# Substitutions in a nanobody directed at a Myxococcia glutathione transferase

The starting design is a nanobody (VHH) that rests mainly through its CDR3 loop on a glutathione transferase from Myxococcia, at a site formed by helices, a loop and the C-terminal tail of the sequence shown. All structures and outcomes here are computational predictions, and none has been confirmed by experiment.

Target sequence: MAPDLTLYADSAWMSPWVFHALVALEEKQLAYKLETIPLPIAEPLRSQLADKAILGKVPLLIHDGVWITESLAISEYLAERFPTPGNPRLFPADLVERARARQVMSWLRTSLMALRNDRPTSGVFGHPTVRPLSDKAKADADELVRVASRLVAPGKTQMFAEWSIADADLALCLMRMVAGQDHMPEHLVQYALAQWDRRSIKRFLAHVPTTP

Starting design: QVQLQESGGGLVQPGSSLRLSCAASGFTFDEYHMHWVRQAPGKGPEWVSIITDDGSKTNYATSVKGRFSISRDNPSKTLYLQMNSLRPEDSAVYYCARGGGGPWLILFMIARGYRGQGTQVTVSS

Computed backbone of the complex, before any changes:
């Protein structure tokens, strides 16, 4: 019998963190049930979720009575619970590469706030905003380009020896700039597009509503 | 490799109807939403319509809503666009496209040359 896995997503399909969690499930080749919740999560549902998962947020993974929120906690749980060779790898096997992957994914969650505000994921998954970036968002965009260029060499479609879920997170952030028609090195556009051609990412994109 | 072949265009008078076809191969057709996009000379590509993978939901650009109808036949891996009450402003090359993102990404990819040959529709009196 397949594992009893359920993922709760936002009903609008705009969350970059639901994106991460769903991509992790698809890359691990796991069967799961999918449920949606409109955001913001209303009371009493938010409190009921928090009673079981500590936090009343999406993404929320439920596995055999274990309730986990936070996208990185979900992907780390899936990687350890369903390890190689039984399921495909999510995180780099090499210790230093794995530390770098976590560094990048943590940075993307805690930084670049002006860029993320000016270029929301609703522009990536729905209707782009093409207004000029604010000065703070330009500085964030420059930093994103600098960091991505250090991690992804021209002609490469992944940061490390093998693909990792950090590639999905970095690509989504770069796609904010692609959708916004912001200037960036062509090899980073090609890197982001290569990620968007992955089956796992296409599976997420198929859930995005056909109407805005 | 993904292949999409559009057909059914032609030269017609205003008010006429045309039915476009798109033959798909090289991918699992029934797993993907499908789109129609058009491009008039000297203009950027314009999104026209979407149909979901199972055909259950459709949507249209405001400029064609009520006049155009998208459909698909998953067994034959074919996408259709029924175009009624055609106007001169509908004149364009029409492309079909496999889904995998919102309309903006489809337009971005078409503009960069990721497309088939398309089929020419010309509406002229």
């Amino acid at each position: 019998m397949a594992p009893d896995l359920t993922l709760y997503a936002d009903s609008a399909w705009m969350s970059p963190w639901v994106f991460h969690a769903l991509v992790a499930l698809e890359e691990k080749q796991l069967a799961y049930k999918l449920e949606t919740i409109p955001l913001p999560i209303a009371e009493p549902l938010r409190s009921q979720l928090a009673d079981k998962a500590i936090l009343g947020k999406v993404p929320l993974l439920i596995h055999d009575g274990v309730w986990i929120t936070e996208s990185l906690a979900i992907s780390e749980y899936l990687a350890e619970r369903f390890p190689t060779p039984g399921n495909p790898r999510l995180f780099p096997a090499d210790l230093v590469e794995r530390a770098r992957a976590r560094q990048v994914m943590s940075w993307l969650r805690t930084s670049l706030m002006a860029l993320r505000n000016d270029r929301p994921t609703s522009g990536v998954f729905g209707h782009p905003t093409v207004r000029p970036l604010s000065d703070k968002a330009k500085a964030d965009a420059d930093e994103l380009v600098r960091v991505a260029s250090r991690l992804v060499a021209p002609g490469k479609t992944q940061m490390f020896a093998e693909w990792s879920i950090a590639d999905a997170d970095l690509a989504l952030c770069l796609m904010r700039m692609v959708a916004g028609q912001d200037h960036m090195p062509e090899h980073l556009v090609q890197y982001a597009l290569a990620q968007w051609d992955r089956r796992s990412i296409k599976r997420f994109l198929a859930h995005v509503p056909t109407t805005p | 490799q993904v292949q999409l072949q559009e057909s059914g265009g032609g030269l017609v008078q205003p008010g006429s109807s045309l039915r476009l076809s798109c033959a798909a191969s090289g991918f699992t057709f029934d797993e993907y939403h499908m789109h129609w996009v058009r491009q008039a000379p000297g203009k950027g590509p314009e999104w026209v319509s979407i149909i979901t993978d199972d055909g259950s939901k459709t949507n249209y650009a405001t400029s064609v809503k009520g006049r155009f109808s998208i459909s698909r036949d998953n067994p034959s891996k074919t996408l259709y666009l029924q175009m009624n009450s055609l106007r001169p402003e509908d004149s364009a090359v029409y492309y079909c496209a496999r889904g995998g993102g919102g309309p903006w990404l489809i337009l971005f990819m078409i503009a960069r040359g990721y497309r088939g040959q398309g089929t020419q529709v010309t509406v002229s009196s």

Numbering runs sequentially along each chain and follows no antibody scheme. In CDR3, Trp104 hydrogen-bonds to the backbone of target Gly123 and Val124 and lies among target Val124, Pro128, Met175, Val178 and Ala179. Binder Leu105, Phe108 and Met109 cover a hydrophobic surface made of target Val178, Val189, Leu193 and Trp196. Binder Arg98 forms a salt bridge with target Asp197, close to the like charge of target Lys202, and Arg112 pairs with target Glu186. From CDR2, Ile50 and Asn59 meet target Thr210 in the tail.

Each variant is built on the best design so far, called the incumbent, and compared with it.

## 1. G102L, P103Y and F108Y

Predicted affinity after the CDR3 substitutions G102L, P103Y and F108Y stands above that of the starting design. Gly102 only grazes target Phe125, whereas leucine supplies a hydrophobic side chain that reaches target Val124, Phe125, Trp196 and Leu205. Pro103 has no lasting contact, but Tyr103 hydrogen-bonds to target His127 and lies along the tail from Thr210 to Pro212. Tyr108 keeps target Val178 and Val189 and gives up Leu193.

The nanobody also shifts, and its Tyr32 gains a hydrogen bond to target Lys202. The new contacts at 102 and 103 plausibly drive the gain, though neither substitution is isolated. All three are carried forward.

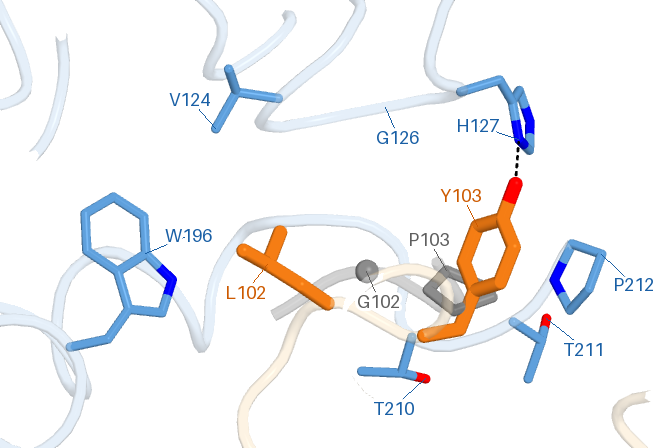
P103Y and G102L, with old side chains in gray and new ones in orange, beside target Val124, His127, Trp196 and Thr210 to Pro212 in blue. Dashes in these pictures mark polar contacts in a single prediction; only those that persist from model to model count as bonds in the text.

## 2. G101W, Y103S and M109V

Combining G101W, Y103S and M109V yields a binder predicted to grip the target less firmly than the incumbent. Trp101 reaches target Thr211 and Pro212, where glycine only skims the tail, and Val109 retains methionine's contact with target Leu193. Ser103, however, loses the hydrogen bond to target His127 and nearly all of the tyrosine's packing, while binder Leu102 leaves target Trp196. These losses may outweigh what the tryptophan adds, and the variant is dropped.

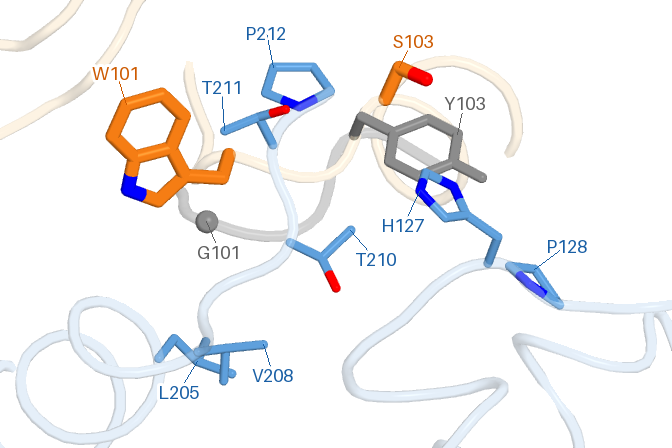
Y103S and G101W with target His127, Leu205, Thr211 and Pro212.

## 3. L105F

L105F makes the nanobody bind no differently, to a first approximation, in the prediction. At this CDR3 position, phenylalanine touches target Met175, Leu193 and Trp196 just as leucine does. The larger ring finds no new partner, and contacts elsewhere with target Thr211 and Trp196 lapse. Leu105 stays.

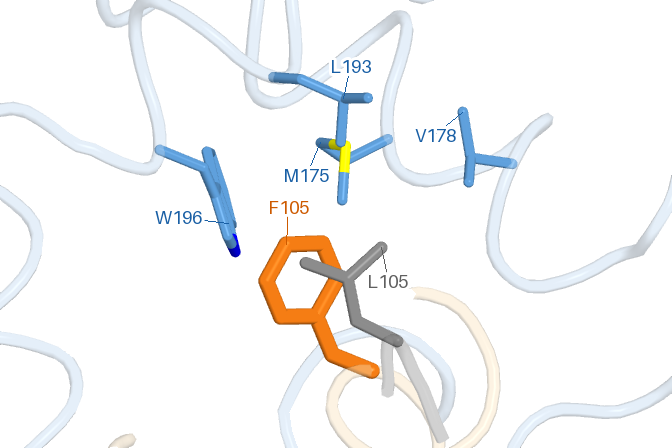
L105F among target Met175, Val178, Leu193 and Trp196.

## 4. G101P

Following G101P, modelled binding to the target is enhanced. Glycine's glancing contacts give way to a proline ring seated on target Leu205. Proline also restricts the backbone, so it may help hold CDR3 in its bound shape. The gain comes despite loss of the salt bridge between binder Arg98 and target Asp197, and this variant becomes the incumbent.

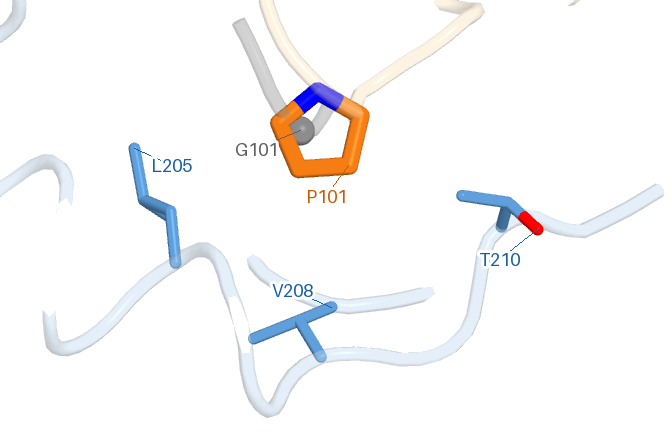
G101P next to target Leu205, Val208 and Thr210.

## 5. P101A, L105Y and Y108H

P101A, L105Y and Y108H together are computed to be strongly unfavorable for binding. Ala101 contacts target Val208 and Thr210 in place of Leu205, which binder Leu102 also releases. Tyr105 sits more closely on target Leu193 and Trp196 than leucine does, while the smaller, more polar His108 keeps target Val178 but loses Val189. Poorer cover of target Leu205 and Val189 is a possible cause, and none of the substitutions is kept.

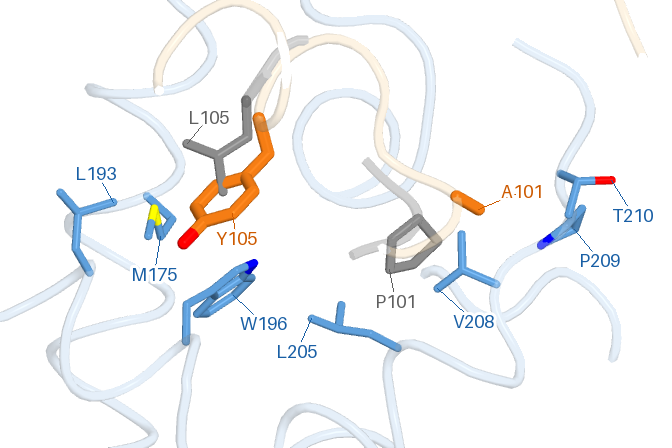
P101A and L105Y with target Leu193, Trp196, Leu205, Val208 and Thr210.

## 6. T52S, Y103A and R112L

Expected affinity after T52S, Y103A and R112L falls below that of the incumbent, which is retained. Position 52 in CDR2 has no stable contact with either side chain. Ala103 cannot reproduce the tyrosine's hydrogen bond or packing with target His127, and the uncharged Leu112 forfeits the salt bridge to target Glu186. Binder Leu102 also loses target Trp196 and Leu205, so several losses could contribute.

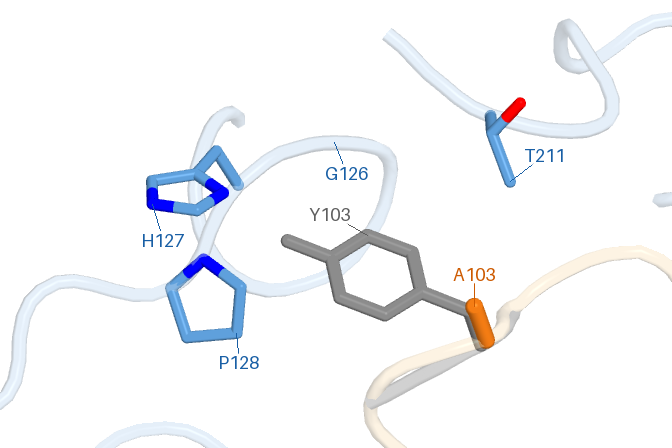
Y103A near target Gly126, His127, Pro128 and Thr211.

## 7. M109L

M109L yields a binder predicted to hold the target about as firmly as the incumbent. Methionine and leucine are hydrophobic and similar in size, and both rest on target Leu193, which appears to accept either. This variant is not adopted.

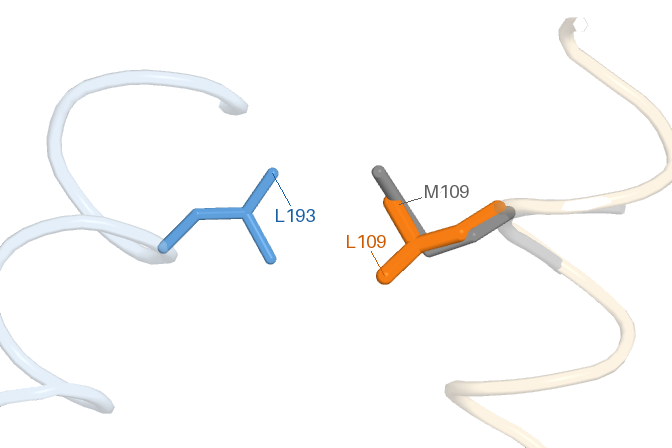
M109L beside target Leu193.

## 8. N59Q, P101D and M109W

N59Q, P101D and M109W make the nanobody bind far worse in the model. Gln59 moves the CDR2 hydrogen bond from target Thr210 to Thr211, and Trp109 stays on target Leu193. Asp101 trades proline's contact with target Leu205 for a salt bridge to target Lys202. That charge pair may be poor compensation for a rigid, nonpolar ring, although the other substitutions could share the cost. The incumbent stands.

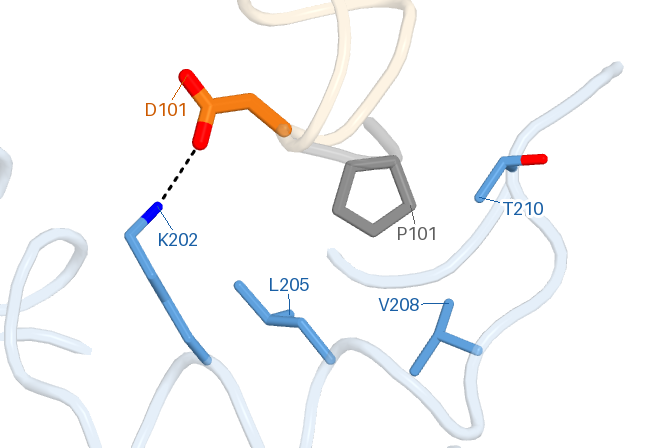
P101D with target Lys202, Leu205, Val208 and Thr210.

## 9. R112L

Following R112L alone, predicted binding is essentially unaltered. The salt bridge to target Glu186 disappears and leucine finds no replacement, suggesting that the pair contributes little, as is common for charges exposed to water. By inference, Y103A is the likelier source of the decline in variant 6. Arg112 remains.

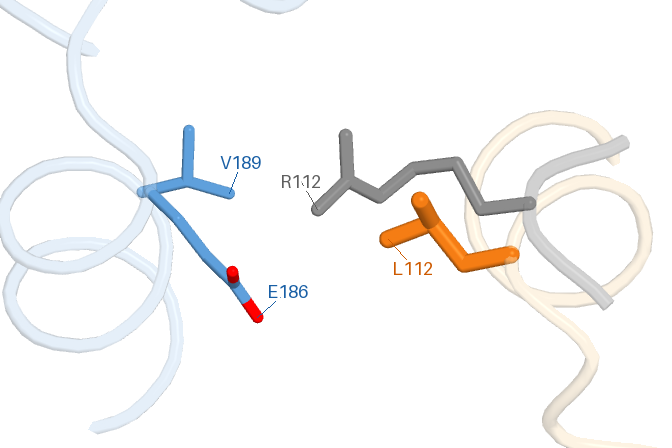
R112L near target Glu186 and Val189.

## 10. T52S, G100P and M109L

The combination of T52S, G100P and M109L is computed to be favorable. Gly100 has no regular partner, whereas Pro100 joins its neighbor Pro101 on target Leu205. Ser52 stays clear of the target, and Leu109 keeps target Leu193. Elsewhere, binder Arg98 regains target Asp197, Asn59 gains a hydrogen bond to target Thr210, and Leu105 settles on target Trp196.

Because M109L alone is neutral and position 52 makes no contact, G100P is the probable contributor, though it is not tested separately. All three substitutions enter the incumbent.

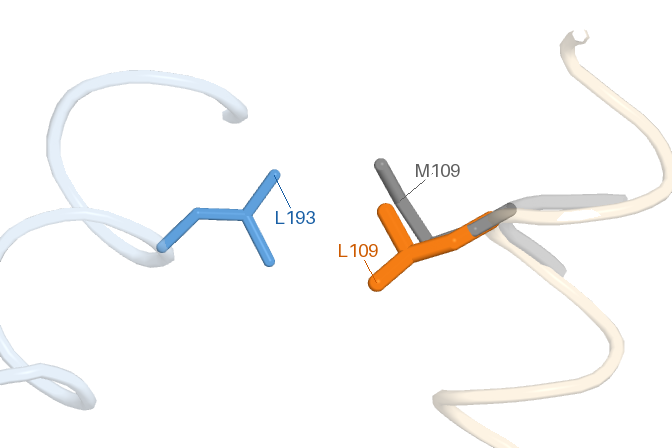
M109L shown with target Leu193.

## 11. Y32T, I50A and Y108A

Modelled affinity after Y32T, I50A and Y108A stands below that of the incumbent. Each substitution shrinks a contacting side chain: Thr32 in CDR1 leaves target Asp197, Ala50 in CDR2 leaves target Thr210, and Ala108 touches target Ala179 instead of Val178 and Val189. The nanobody repositions and loses hydrogen bonds to target His127 and Thr210. The decline cannot be assigned to one site, and the variant is set aside.

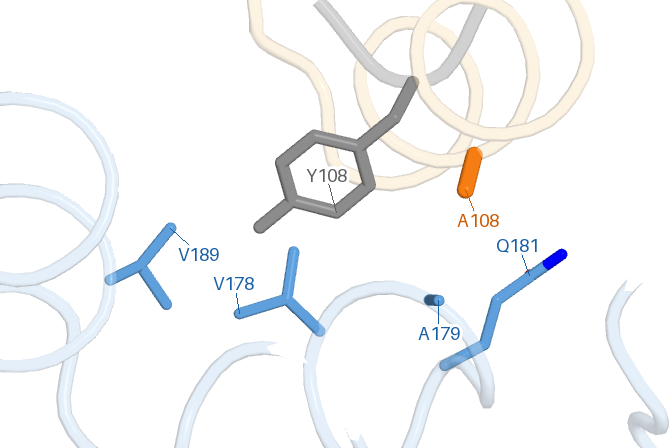
Y108A with target Val178, Ala179, Gln181 and Val189.

## 12. E31Q, L105I and Y114T

E31Q, L105I and Y114T yield a binder expected to grip less firmly than the incumbent. In CDR1, Gln31 turns a faint contact with target Lys202 into a backbone hydrogen bond, and in CDR3, Ile105 adds target Met175 while keeping Trp196. The short Thr114, however, loses tyrosine's hydrogen bond to target Gln190, and binder Pro100 and Leu109 part from target Leu205 and Leu193, respectively. The losses apparently dominate, and nothing is carried forward.

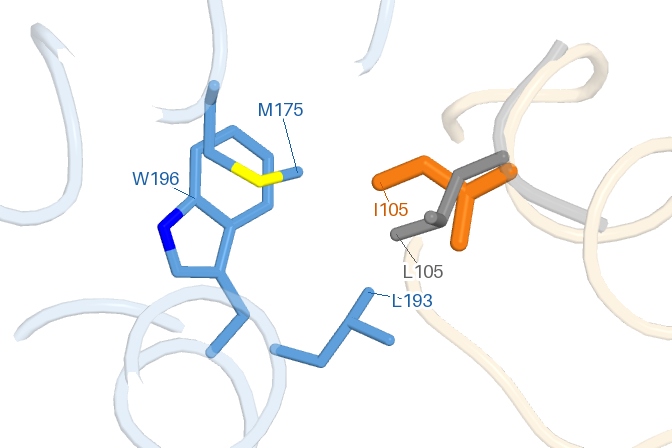
L105I among target Met175, Leu193 and Trp196.

## 13. P101T, L102I and Y108L

P101T, L102I and Y108L are predicted to make the nanobody bind much worse. Thr101 hydrogen-bonds to the backbone of target Leu205 but no longer packs against that residue. Ile102 touches target Leu205 in place of the aromatic Phe125 and Trp196, and Leu108 only brushes target Val178, losing Val189. Since the replacements at 102 and 108 are hydrophobic, shape and reach may matter as much as nonpolar character. The incumbent is unchanged.

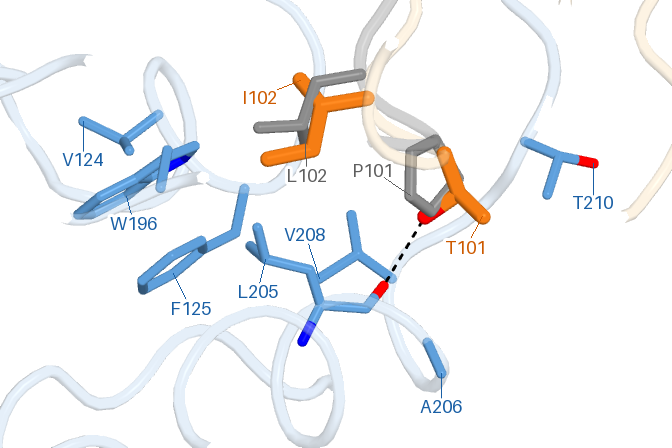
P101T and L102I with target Phe125, Trp196, Leu205 and Thr210.

## 14. N59L, Y103N and L105F

Following N59L, Y103N and L105F, computed binding is about the same. Leu59 exchanges a hydrogen bond to target Thr210 for packing along the tail through Pro212. Asn103 leaves target His127 and hydrogen-bonds to the backbone of target Thr211, while Phe105 adds target Met175 and Leu193 to its Trp196 contact. Tyr103 is thus replaceable in this setting, perhaps because the new contacts compensate. The variant is not kept.

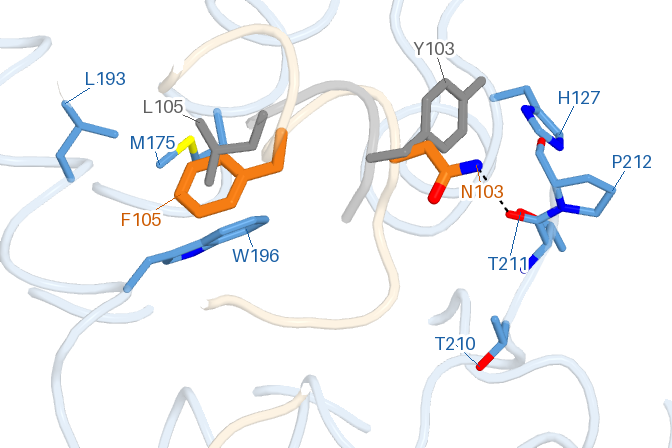
Y103N and L105F with target His127, Met175, Leu193, Trp196 and Thr211.

## 15. D53T

D53T has no appreciable effect on predicted binding. Neither aspartate nor threonine engages the target from this CDR2 position. Binder Leu102 gains target Val208 and Asn59 loses its hydrogen bond to target Thr210, with no evident net consequence. Asp53 stays.

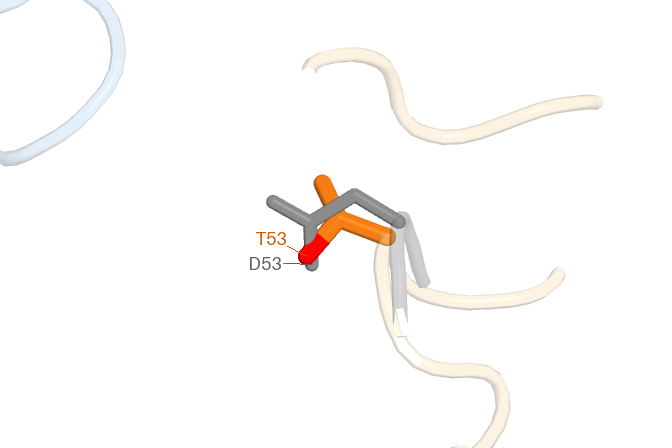
D53T, with no target residue close enough to be drawn.

## 16. P100I, L105M and Y108I

Predicted affinity after P100I, L105M and Y108I lies far below that of the incumbent. Ile100 leaves target Leu205, Met105 moves from target Trp196 to Met175, and Ile108 keeps target Val178 but swaps Val189 for Pro128 and Gln181. The nanobody sits differently, and its Ile50, Asn59 and Pro101 all lose contacts with target Thr210. The substitutions together seem to unseat CDR3, and they are discarded.

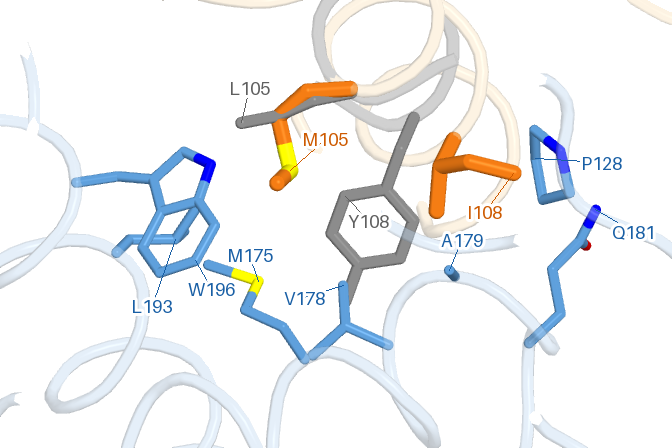
Y108I and L105M with target Pro128, Met175, Val178, Gln181 and Trp196.

## 17. R98H, P100I and R112Y

R98H, P100I and R112Y yield a binder modelled to grip far less firmly than the incumbent. His98 and Tyr112 lose the salt bridges to target Asp197 and Glu186, although Ile100 reaches target Trp196 and Lys202 as well as Leu205. The contacts do not fully explain so large a drop, since variants 4 and 9 each lose one of these bridges without a decline. Losing both, or losing proline's backbone restraint, may be responsible. The incumbent remains.

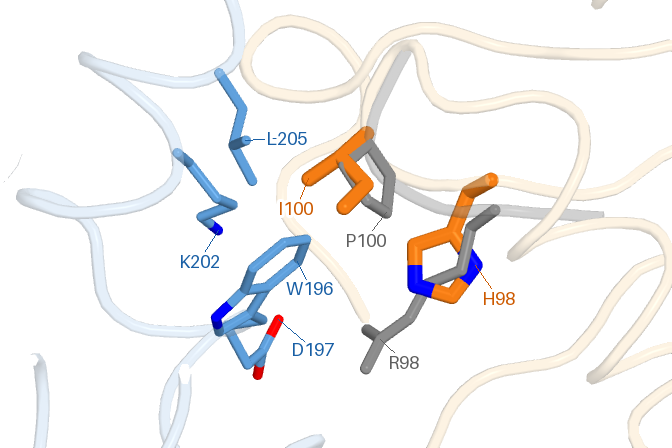
P100I and R98H with target Trp196, Asp197, Lys202 and Leu205.

## 18. I110V

I110V is expected to leave the nanobody binding much as before. Neither side chain at this CDR3 position has a persistent target contact, so removing a methyl group plausibly matters little. A salt bridge appears between binder Glu31 and target Arg199 without clear benefit, and Ile110 is retained.

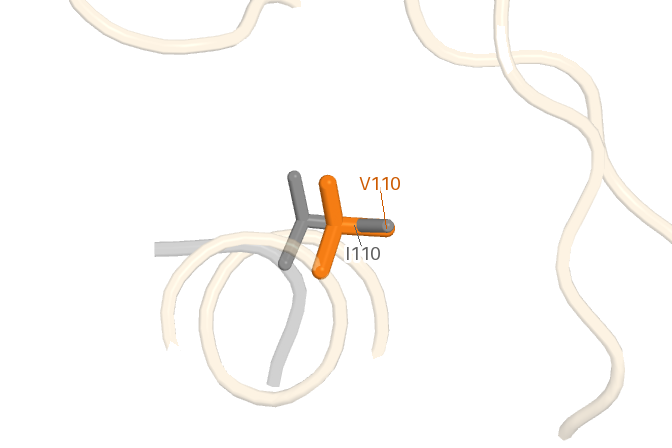
I110V, with no target residue near enough to appear.

## The final design

The best design overall is variant 10, which carries T52S, G100P, G101P, G102L, P103Y, F108Y and M109L. It is predicted to bind far better than the starting design, and its interface is modelled with confidence.

Final sequence: QVQLQESGGGLVQPGSSLRLSCAASGFTFDEYHMHWVRQAPGKGPEWVSIISDDGSKTNYATSVKGRFSISRDNPSKTLYLQMNSLRPEDSAVYYCARGPPLYWLILYLIARGYRGQGTQVTVSS

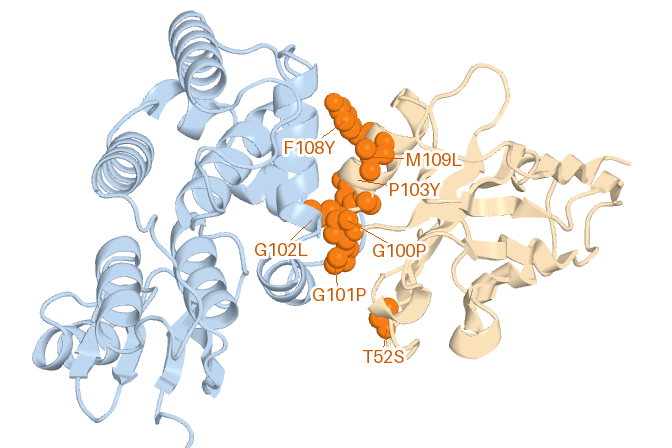
The whole final complex, with the target in pale blue, the binder in pale orange and the side chains that differ from the start as orange spheres.

## What this target wants from a binder

The predictions favor a restrained, largely hydrophobic CDR3. Prolines at binder positions 100 and 101 cover target Leu205, and Pro101 is the only improvement demonstrated by a single substitution. Leucine at 102 reaches target Phe125 and Trp196, while tyrosine at 108 spans target Val178 and Val189. Position 103 appears to suit a hydrogen-bonding side chain long enough to engage target His127 or the tail. Binder Trp104 sits against target Val124, Pro128, Val178 and Ala179, but is never substituted, so its importance is inferred from structure alone.

There is more latitude on the patch around target Leu193 and Trp196, where binder position 105 accepts leucine or phenylalanine and 109 accepts methionine or leucine. Polar contacts from binder Asn59, Arg98 and Tyr114 to target Thr210, Asp197 and Gln190 complete the favored interface, while the Arg112 salt bridge is dispensable on its own.

The predictions disfavor variants that replace either proline, put a smaller side chain at 108, or cut 103 down to serine or alanine, although all of that evidence comes from combined substitutions. In these variants, a new salt bridge or hydrogen bond at position 101 does not rescue predicted binding once the proline's packing on target Leu205 is gone.